Interviewer: How does a helix grip a surface where hydrophobic and aromatic side chains lie among polar and charged ones? That is the problem posed by this site on CSON005956, a protein from Diptera, and the candidate is a 71-residue minibinder.

The target sequence: MTLARNVTALSGKSAYLSCRVINLGNKTVSFVRHRDLHILTVGTYTYTSDQRFTATYHRDINEWTLQIKWAQKRDAGAYECQISTQPVKSFSIDLNIVGKLHIKQKKISSSNFYLVEY

The starting binder: MEKEPIDIKELVELIAKEVEKTGGDPEPAKKRVLEALKQRDGGPSPEVMPLLDIIFYIIIRIRRRRRRKKQ

Backbone model:
Amino acid sequence: MTLARNVTALSGKSAYLSCRVINLGNKTVSFVRHRDLHILTVGTYTYTSDQRFTATYHRDINEWTLQIKWAQKRDAGAYECQISTQPVKSFSIDLNIVGKLHIKQKKISSSNFYLVEY
Amino acid sequence: MEKEPIDIKELVELIAKEVEKTGGDPEPAKKRVLEALKQRDGGPSPEVMPLLDIIFYIIIRIRRRRRRKKQ
Repeated sequence: MTLARNVTALSGKSAYLSCRVINLGNKTVSFVRHRDLHILTVGTYTYTSDQRFTATYHRDINEWTLQIKWAQKRDAGAYECQISTQPVKSFSIDLNIVGKLHIKQKKISSSNFYLVEY
Repeated sequence: MEKEPIDIKELVELIAKEVEKTGGDPEPAKKRVLEALKQRDGGPSPEVMPLLDIIFYIIIRIRRRRRRKKQ
């Protein structure tokens, strides 16, 4: 069973899509954009030519995070984090991109909103 | 040892090539990839093995999606 996640980011700001991976040891994570099954990152290597995509592993919390710099409406949609288990496990993350005024009206403290301070 | 580790882009290309040669059959394609890595650098290394599984998984999905569209 795959748990779906929703992440909301401000247009023009970084979006952060995270995949928590407990007890993985030497396993790695790949991020894929679902609409075209385009490989974005493999481990920490940015495979896509779009250099706005960067993947980072946060060992202290066992979390792989995909950063999308300057996220735009066209970046909205489903992303998958794929874990190198046997068999491969895949988790979907839905990214929503909203304008600045939309965020203020929907209250920043909403559990479905990703607050980014830069 | 200062072997040049396989580049991720090269690995994706190798896997795509071998999957195409086997008509999308993952078992013989994986065998061929493992042999090629052995000849190249004595691999695969422990850090490359998880990459193989992930890359195979997505390449097979891309191929299956493209073949359905062409029909």

Designer: The structures and binding outcomes here all come from computation, and none is measured. Binder helix 1 rests I8 against target V42 and Y45, and V12 against target Y47. Helix 3 supplies the rest: I54, Y57 and I58 lie across the target's strands, while D53, R61 and R65 reach target Q86, E80 and the loop around H34, respectively.

Interviewer: Each mutant of the binder is compared with the baseline, the best design so far. What is the expected outcome of I8V with R65Y?

Designer: Probably unchanged binding, so the baseline stays. Valine keeps the contacts with target V42 and Y45. Tyrosine still lies against target L37 but loses arginine's hydrogen bonds to the backbone of target H34 and R35. Binder I54 also gains target Q82, so gains and losses may cancel.

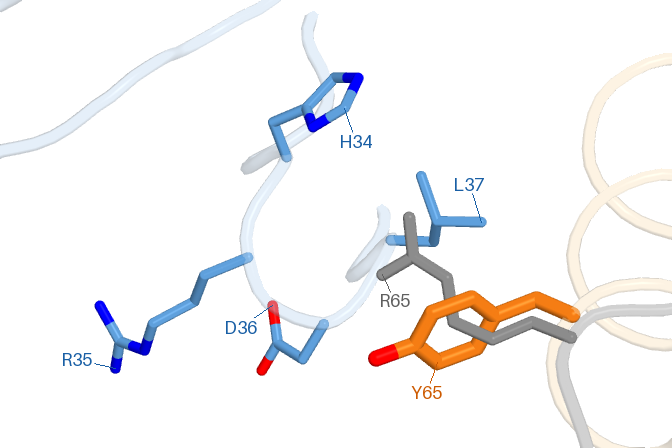
R65Y near target H34, R35, D36 and L37, with the old side chain gray, the new one orange and target residues blue. Each close-up shows one of several predicted models, with close polar atoms joined by dashes; the discussion ignores those that don't recur across predictions.

Interviewer: V12M would impair recognition of the target. True?

Designer: True, as predicted, and the mutant has no reliable docked arrangement. Valine sits against target Y47 from helix 1. A longer, more flexible methionine may fit that spot poorly.

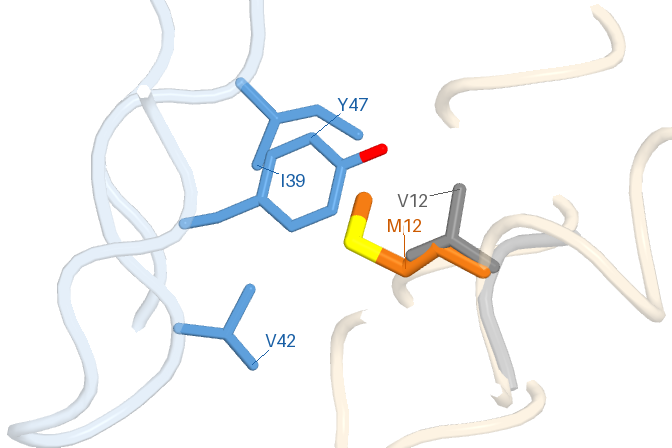
V12M beside target I39, V42 and Y47.

Interviewer: Does the mutant with V12I and Y57R bind more tightly than the baseline?

Designer: No, predicted binding is far weaker, with no dependable placement. Isoleucine enlarges the side chain facing target Y47, and arginine replaces the helix 3 ring that covers target Q82 and V88. Losing that flat surface could be costly, but this pair cannot separate the effects.

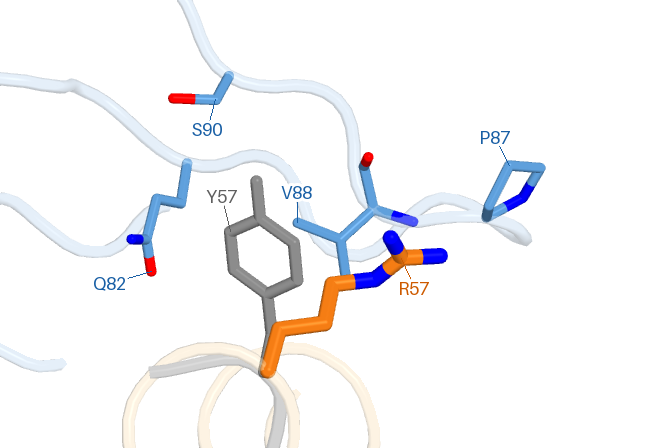
Y57R, overlaid on the earlier design's pose, with target Q82, P87, V88 and S90.

Interviewer: What should we expect from R65P?

Designer: Probably diminished binding, and its position on the target becomes uncertain. Proline cannot replace arginine's hydrogen bonds to the target's H34 and R35 backbone. It also lacks an amide hydrogen, so it may disrupt this end of helix 3.

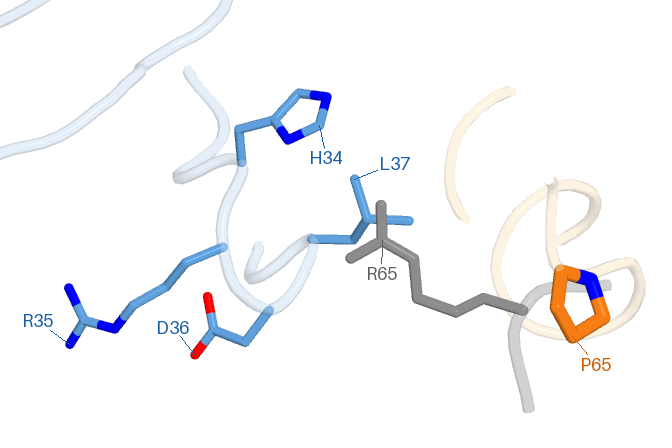
R65P, overlaid on the earlier design's pose, with target H34, R35, D36 and L37.

Interviewer: Suppose I say I62K impairs recognition. Is that true?

Designer: Not true; predicted recognition improves, and this becomes the baseline. Lysine touches target L37 as isoleucine does, and binder R65 gains a further hydrogen bond to target H34. A hydrocarbon stem with a charged tip may suit this spot on helix 3. Target D36 is nearby, though no salt bridge to it appears.

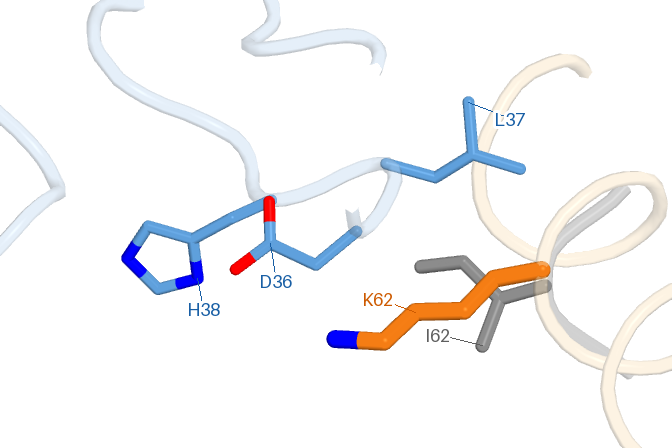
I62K beside target D36, L37 and H38.

Interviewer: Is binding tighter with I8K and K62N?

Designer: No, it is computed to be far weaker, without a trustworthy pose. I8K brings a charge to the hydrophobic contact with target V42 and Y45, while K62N shortens the stem lying on target L37. Either could be responsible.

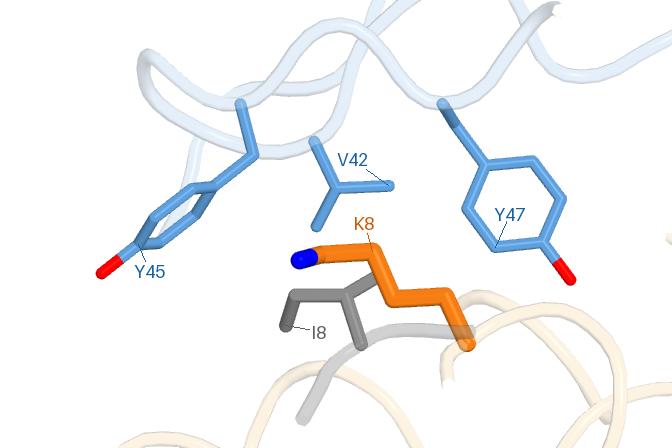
I8K beside target V42, Y45 and Y47.

Interviewer: What is the likely result of I8L with K9T?

Designer: Probably diminished binding. Leucine keeps target V42 and Y45 and adds Y47. But binder K9 lies along both those tyrosines, whereas threonine only grazes Y47. The lost reach may outweigh the gain, though leucine's different shape could also matter.

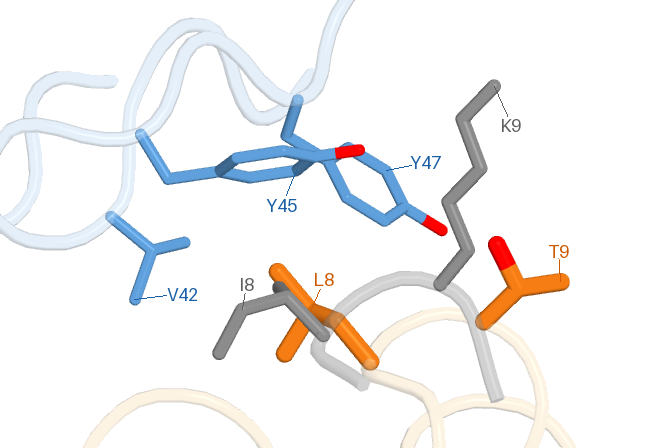
I8L and K9T with target V42, Y45 and Y47.

Interviewer: True or false: I54N impairs recognition?

Designer: True, by the prediction. Like isoleucine, asparagine contacts target S30 and S84, and it adds hydrogen bonds to S30 and the backbone of target T28, Q82 and S84. Elsewhere, binder I55 gains target V42 and R65 loses its extra bond to target H34. An amide must shed water to sit in the middle of an interface, and its new bonds may not repay that cost.

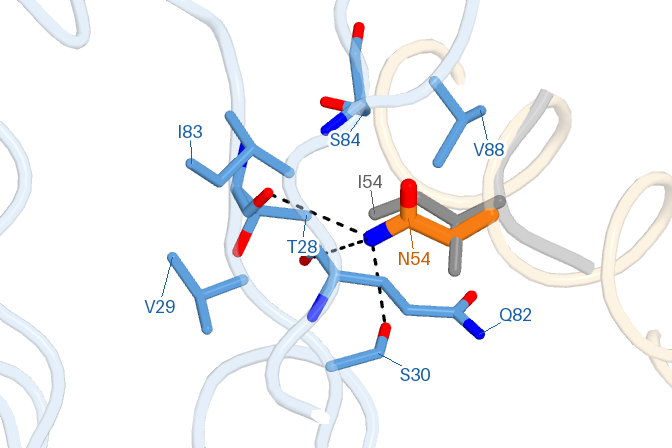
I54N among target T28, V29, S30, Q82, I83, S84 and V88.

Interviewer: Does R65Q bind the target more tightly?

Designer: No, modelled binding is weaker. Glutamine keeps target L37 but loses the hydrogen bonds to target H34 and R35, plausibly because it is shorter. The earlier tyrosine mutant loses the backbone bonds without a net penalty, so its broad ring or the accompanying I8V may compensate.

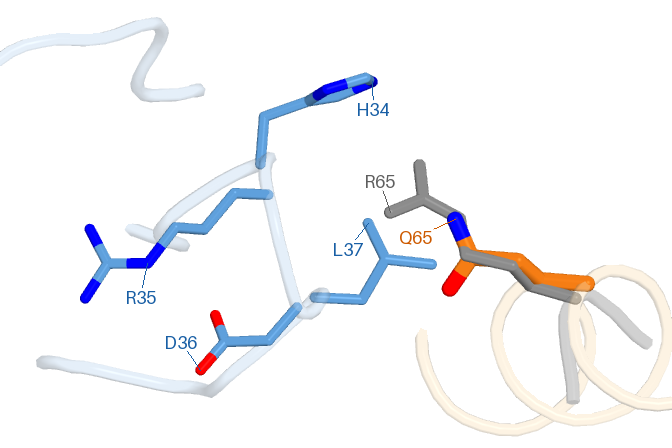
R65Q near target H34, R35, D36 and L37.

Interviewer: What is expected of V12I alone?

Designer: Probably unchanged binding, and the baseline keeps valine. Both side chains are branched next to the backbone, and both rest on target Y47. This points to Y57R as the likelier cause of the earlier pair's large loss, although the baseline has since changed.

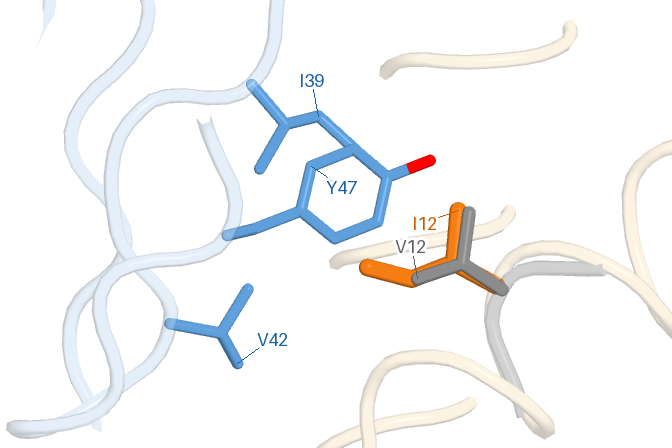
V12I beside target I39, V42 and Y47.

Interviewer: I54M with I55F would impair recognition. True?

Designer: Not true; recognition is predicted to improve, and both enter the baseline. Methionine retains target S30 and S84 and extends to Q82. Binder I55 makes no consistent contact, whereas phenylalanine reaches target I39 and V42. Both plausibly bury more surface under helix 3, but neither can be credited alone.

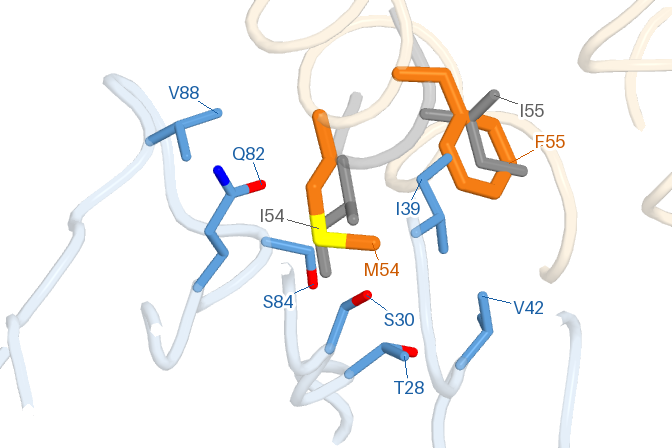
I54M and I55F with target T28, S30, I39, V42, Q82, S84 and V88.

Interviewer: Do V12E and D53L together tighten binding?

Designer: No, expected binding is far weaker. Glutamate trades hydrophobic contact with target Y47 for a hydrogen bond, and leucine still touches target Q86 but cannot bond to it as aspartate does. Binder M54 moves from target Q82 and S84 to I39 and V42, F55 gains target Y47, and L51 loses target T28. That suggests a binder displaced by polarity mismatches.

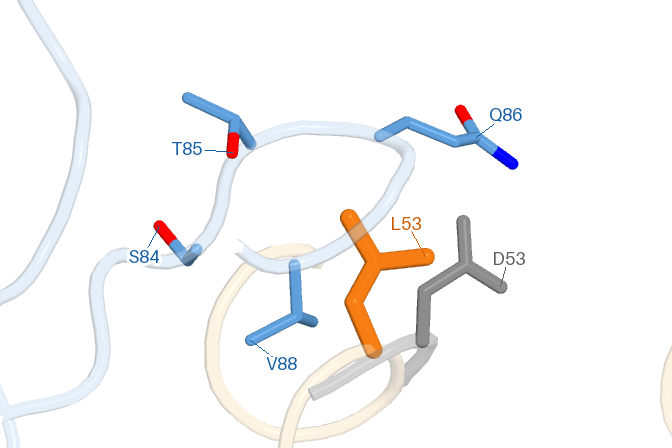
D53L near target S84, T85, Q86 and V88.

Interviewer: What is the outlook for D53H with R65S?

Designer: Probably diminished binding. Histidine stays against target Q86 without the hydrogen bond. Serine loses the bonds to target H34 and R35 and only brushes L37. Polar anchors disappear at both ends of helix 3's contact face, and their shares of the loss are unknown.

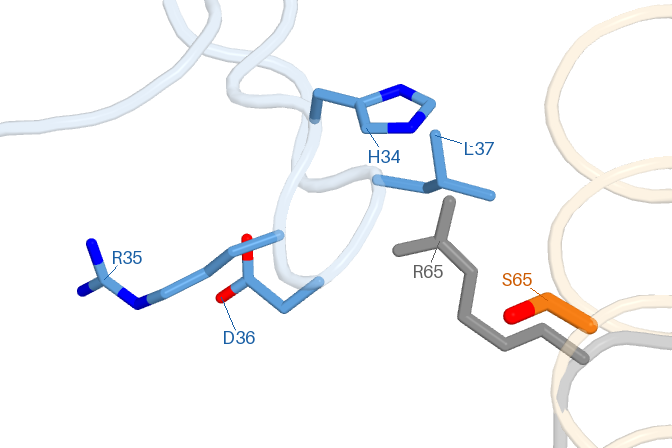
R65S near target H34, R35, D36 and L37.

Interviewer: Would it be true to say P50N impairs recognition?

Designer: Yes, that is the prediction. Proline, early in helix 3, hardly meets target S84, while asparagine rests on it and hydrogen-bonds to target Q86. Binder E47 also bonds to target N26, and M54 gains target I83. However, binder I8 and K9 leave target Y47, with K9 moving to Y45, and I58 leaves target L37. Proline's rigidity may help hold the better overall fit.

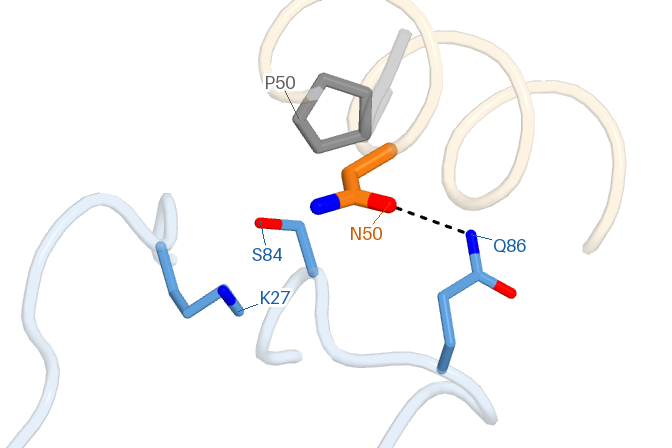
P50N near target K27, S84 and Q86.

Interviewer: Does the K9W and M54Q mutant bind more tightly?

Designer: No, binding is predicted to be far weaker, and no convincing complex emerges. Tryptophan puts a bulky ring where lysine meets target Y47. Glutamine puts an amide where methionine covers target S30, Q82 and S84. That echoes I54N, but crowding by tryptophan is also possible.

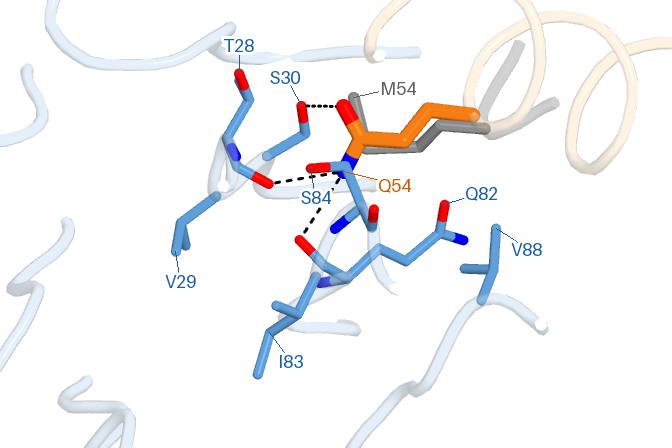
M54Q among target T28, V29, S30, Q82, I83, S84 and V88.

Interviewer: What do you expect from K9M with V12L?

Designer: Probably greatly diminished binding, with the docking unresolved. Both original side chains touch target Y47. Methionine removes lysine's charge, and leucine moves the branch point outward. Given V12M, position 12 may need a valine-like shape, but K9M could contribute too.

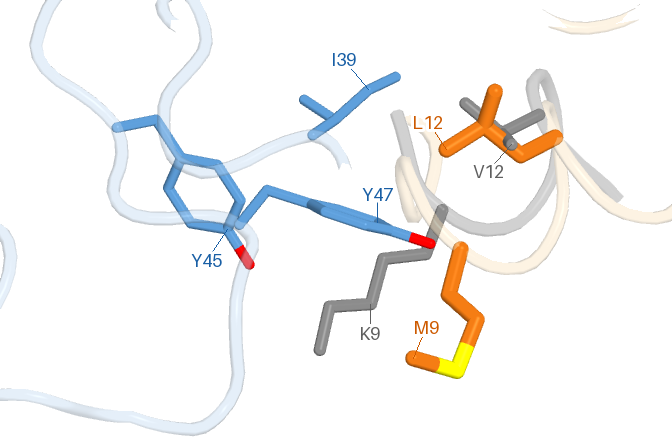
V12L and K9M with target I39, Y45 and Y47.

Interviewer: E4R with I58T would impair recognition. True?

Designer: Not true; computed recognition improves, and the baseline takes both. Threonine gives up isoleucine's contacts with target V32 and I39, keeps L37 and hydrogen-bonds to target Q82. Its methyl and hydroxyl seem suited to this boundary between nonpolar and polar surface. Position 4, in a binder loop, makes no lasting contact either way, though its charge reversal could act indirectly, so the credit stays unassigned.

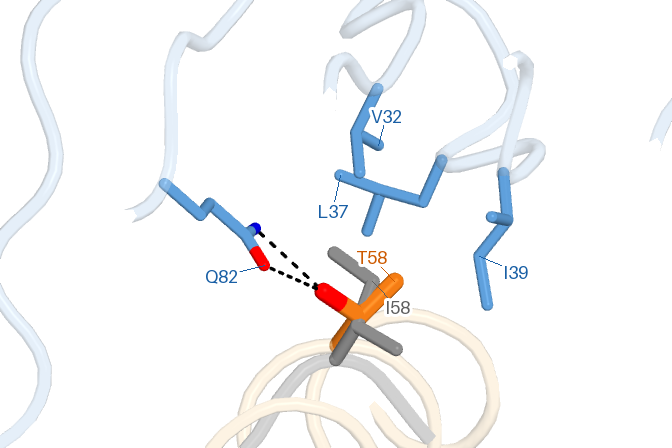
I58T with target V32, L37, I39 and Q82.

Interviewer: Is the hold tighter with P50N and D53G?

Designer: No, predicted binding is weaker. Asparagine again contacts target S84 and bonds to Q86, but glycine loses aspartate's hold on Q86 and merely skims target V88. Binder K9 shifts from target Y47 to Y45, and V12 swaps target I39 for V42 and Y45. Glycine may loosen the helix, although P50N is unfavorable even without it.

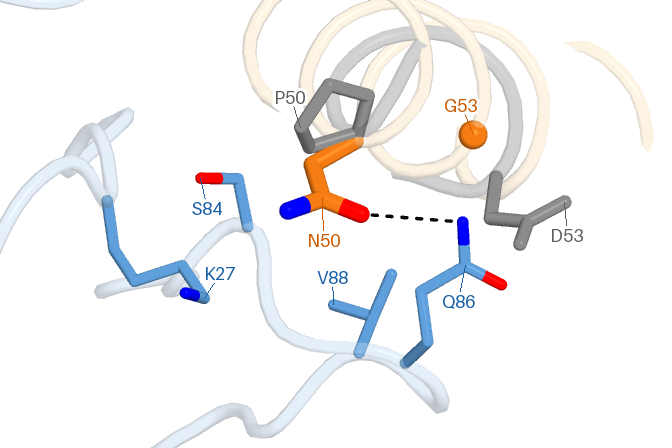
P50N and D53G with target K27, S84, Q86 and V88.

Interviewer: What is the expected outcome of V12I on this baseline?

Designer: Probably unchanged binding, so valine stays. Either residue contacts target I39 and Y47. Binder M54 gains target I83, while D53 loses some packing against target Q86. The extra carbon seems to be accommodated without benefit.

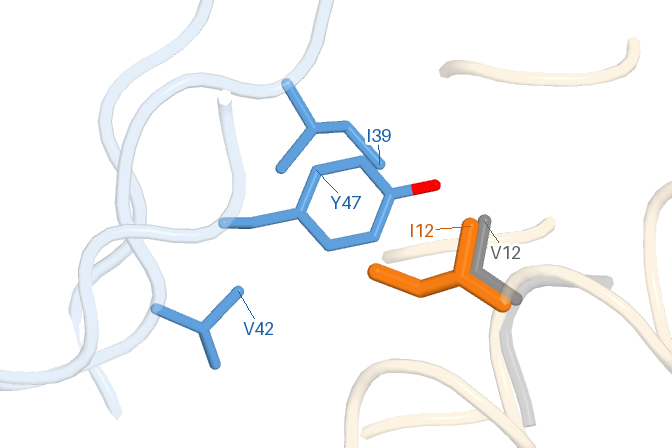
V12I with target I39, V42 and Y47.

Interviewer: Which design is best overall?

Designer: The one carrying E4R, I54M, I55F, I58T and I62K. Its predicted binding is far better than the starting design's, and its interface is modelled with confidence.

Its sequence: MEKRPIDIKELVELIAKEVEKTGGDPEPAKKRVLEALKQRDGGPSPEVMPLLDMFFYTIIRKRRRRRRKKQ

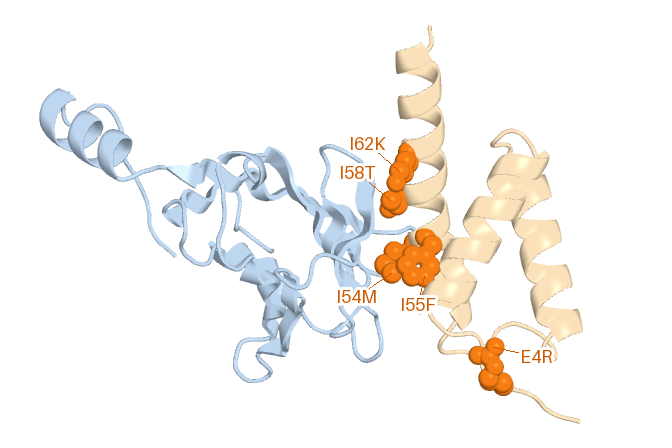
The whole final complex, with the target pale blue, the binder pale orange and side chains that differ from the start as orange spheres.

Interviewer: So what does this target want from a binder?

Designer: The predictions favor nonpolar cover for the target's I39, V42, Y45 and Y47. The binder provides it with branched I8, valine or isoleucine at 12, the long stem of K9 and aromatic F55. At the center, they favor hydrophobic M54 over target S30, Q82, S84 and V88, with the ring of Y57 alongside.

Around that core, they favor polar groups with matching partners: binder D53 with target Q86, T58 with target Q82, R61 in a salt bridge with target E80, and R65 with the target's H34 and R35 loop. Target L37 takes the hydrocarbon portions of binder T58, R61, K62 and R65. Some of these preferences rest on paired substitutions, and R61 is never varied.

The predictions argue against methionine at 12, asparagine at 50 or 54, and proline or glutamine at 65. Less certainly, they discourage charge at 8 or 12, removing the ring at 57, and replacing K9 or D53. Extra hydrogen bonds alone do not ensure better predicted binding here, and seem useful only where the surrounding fit survives.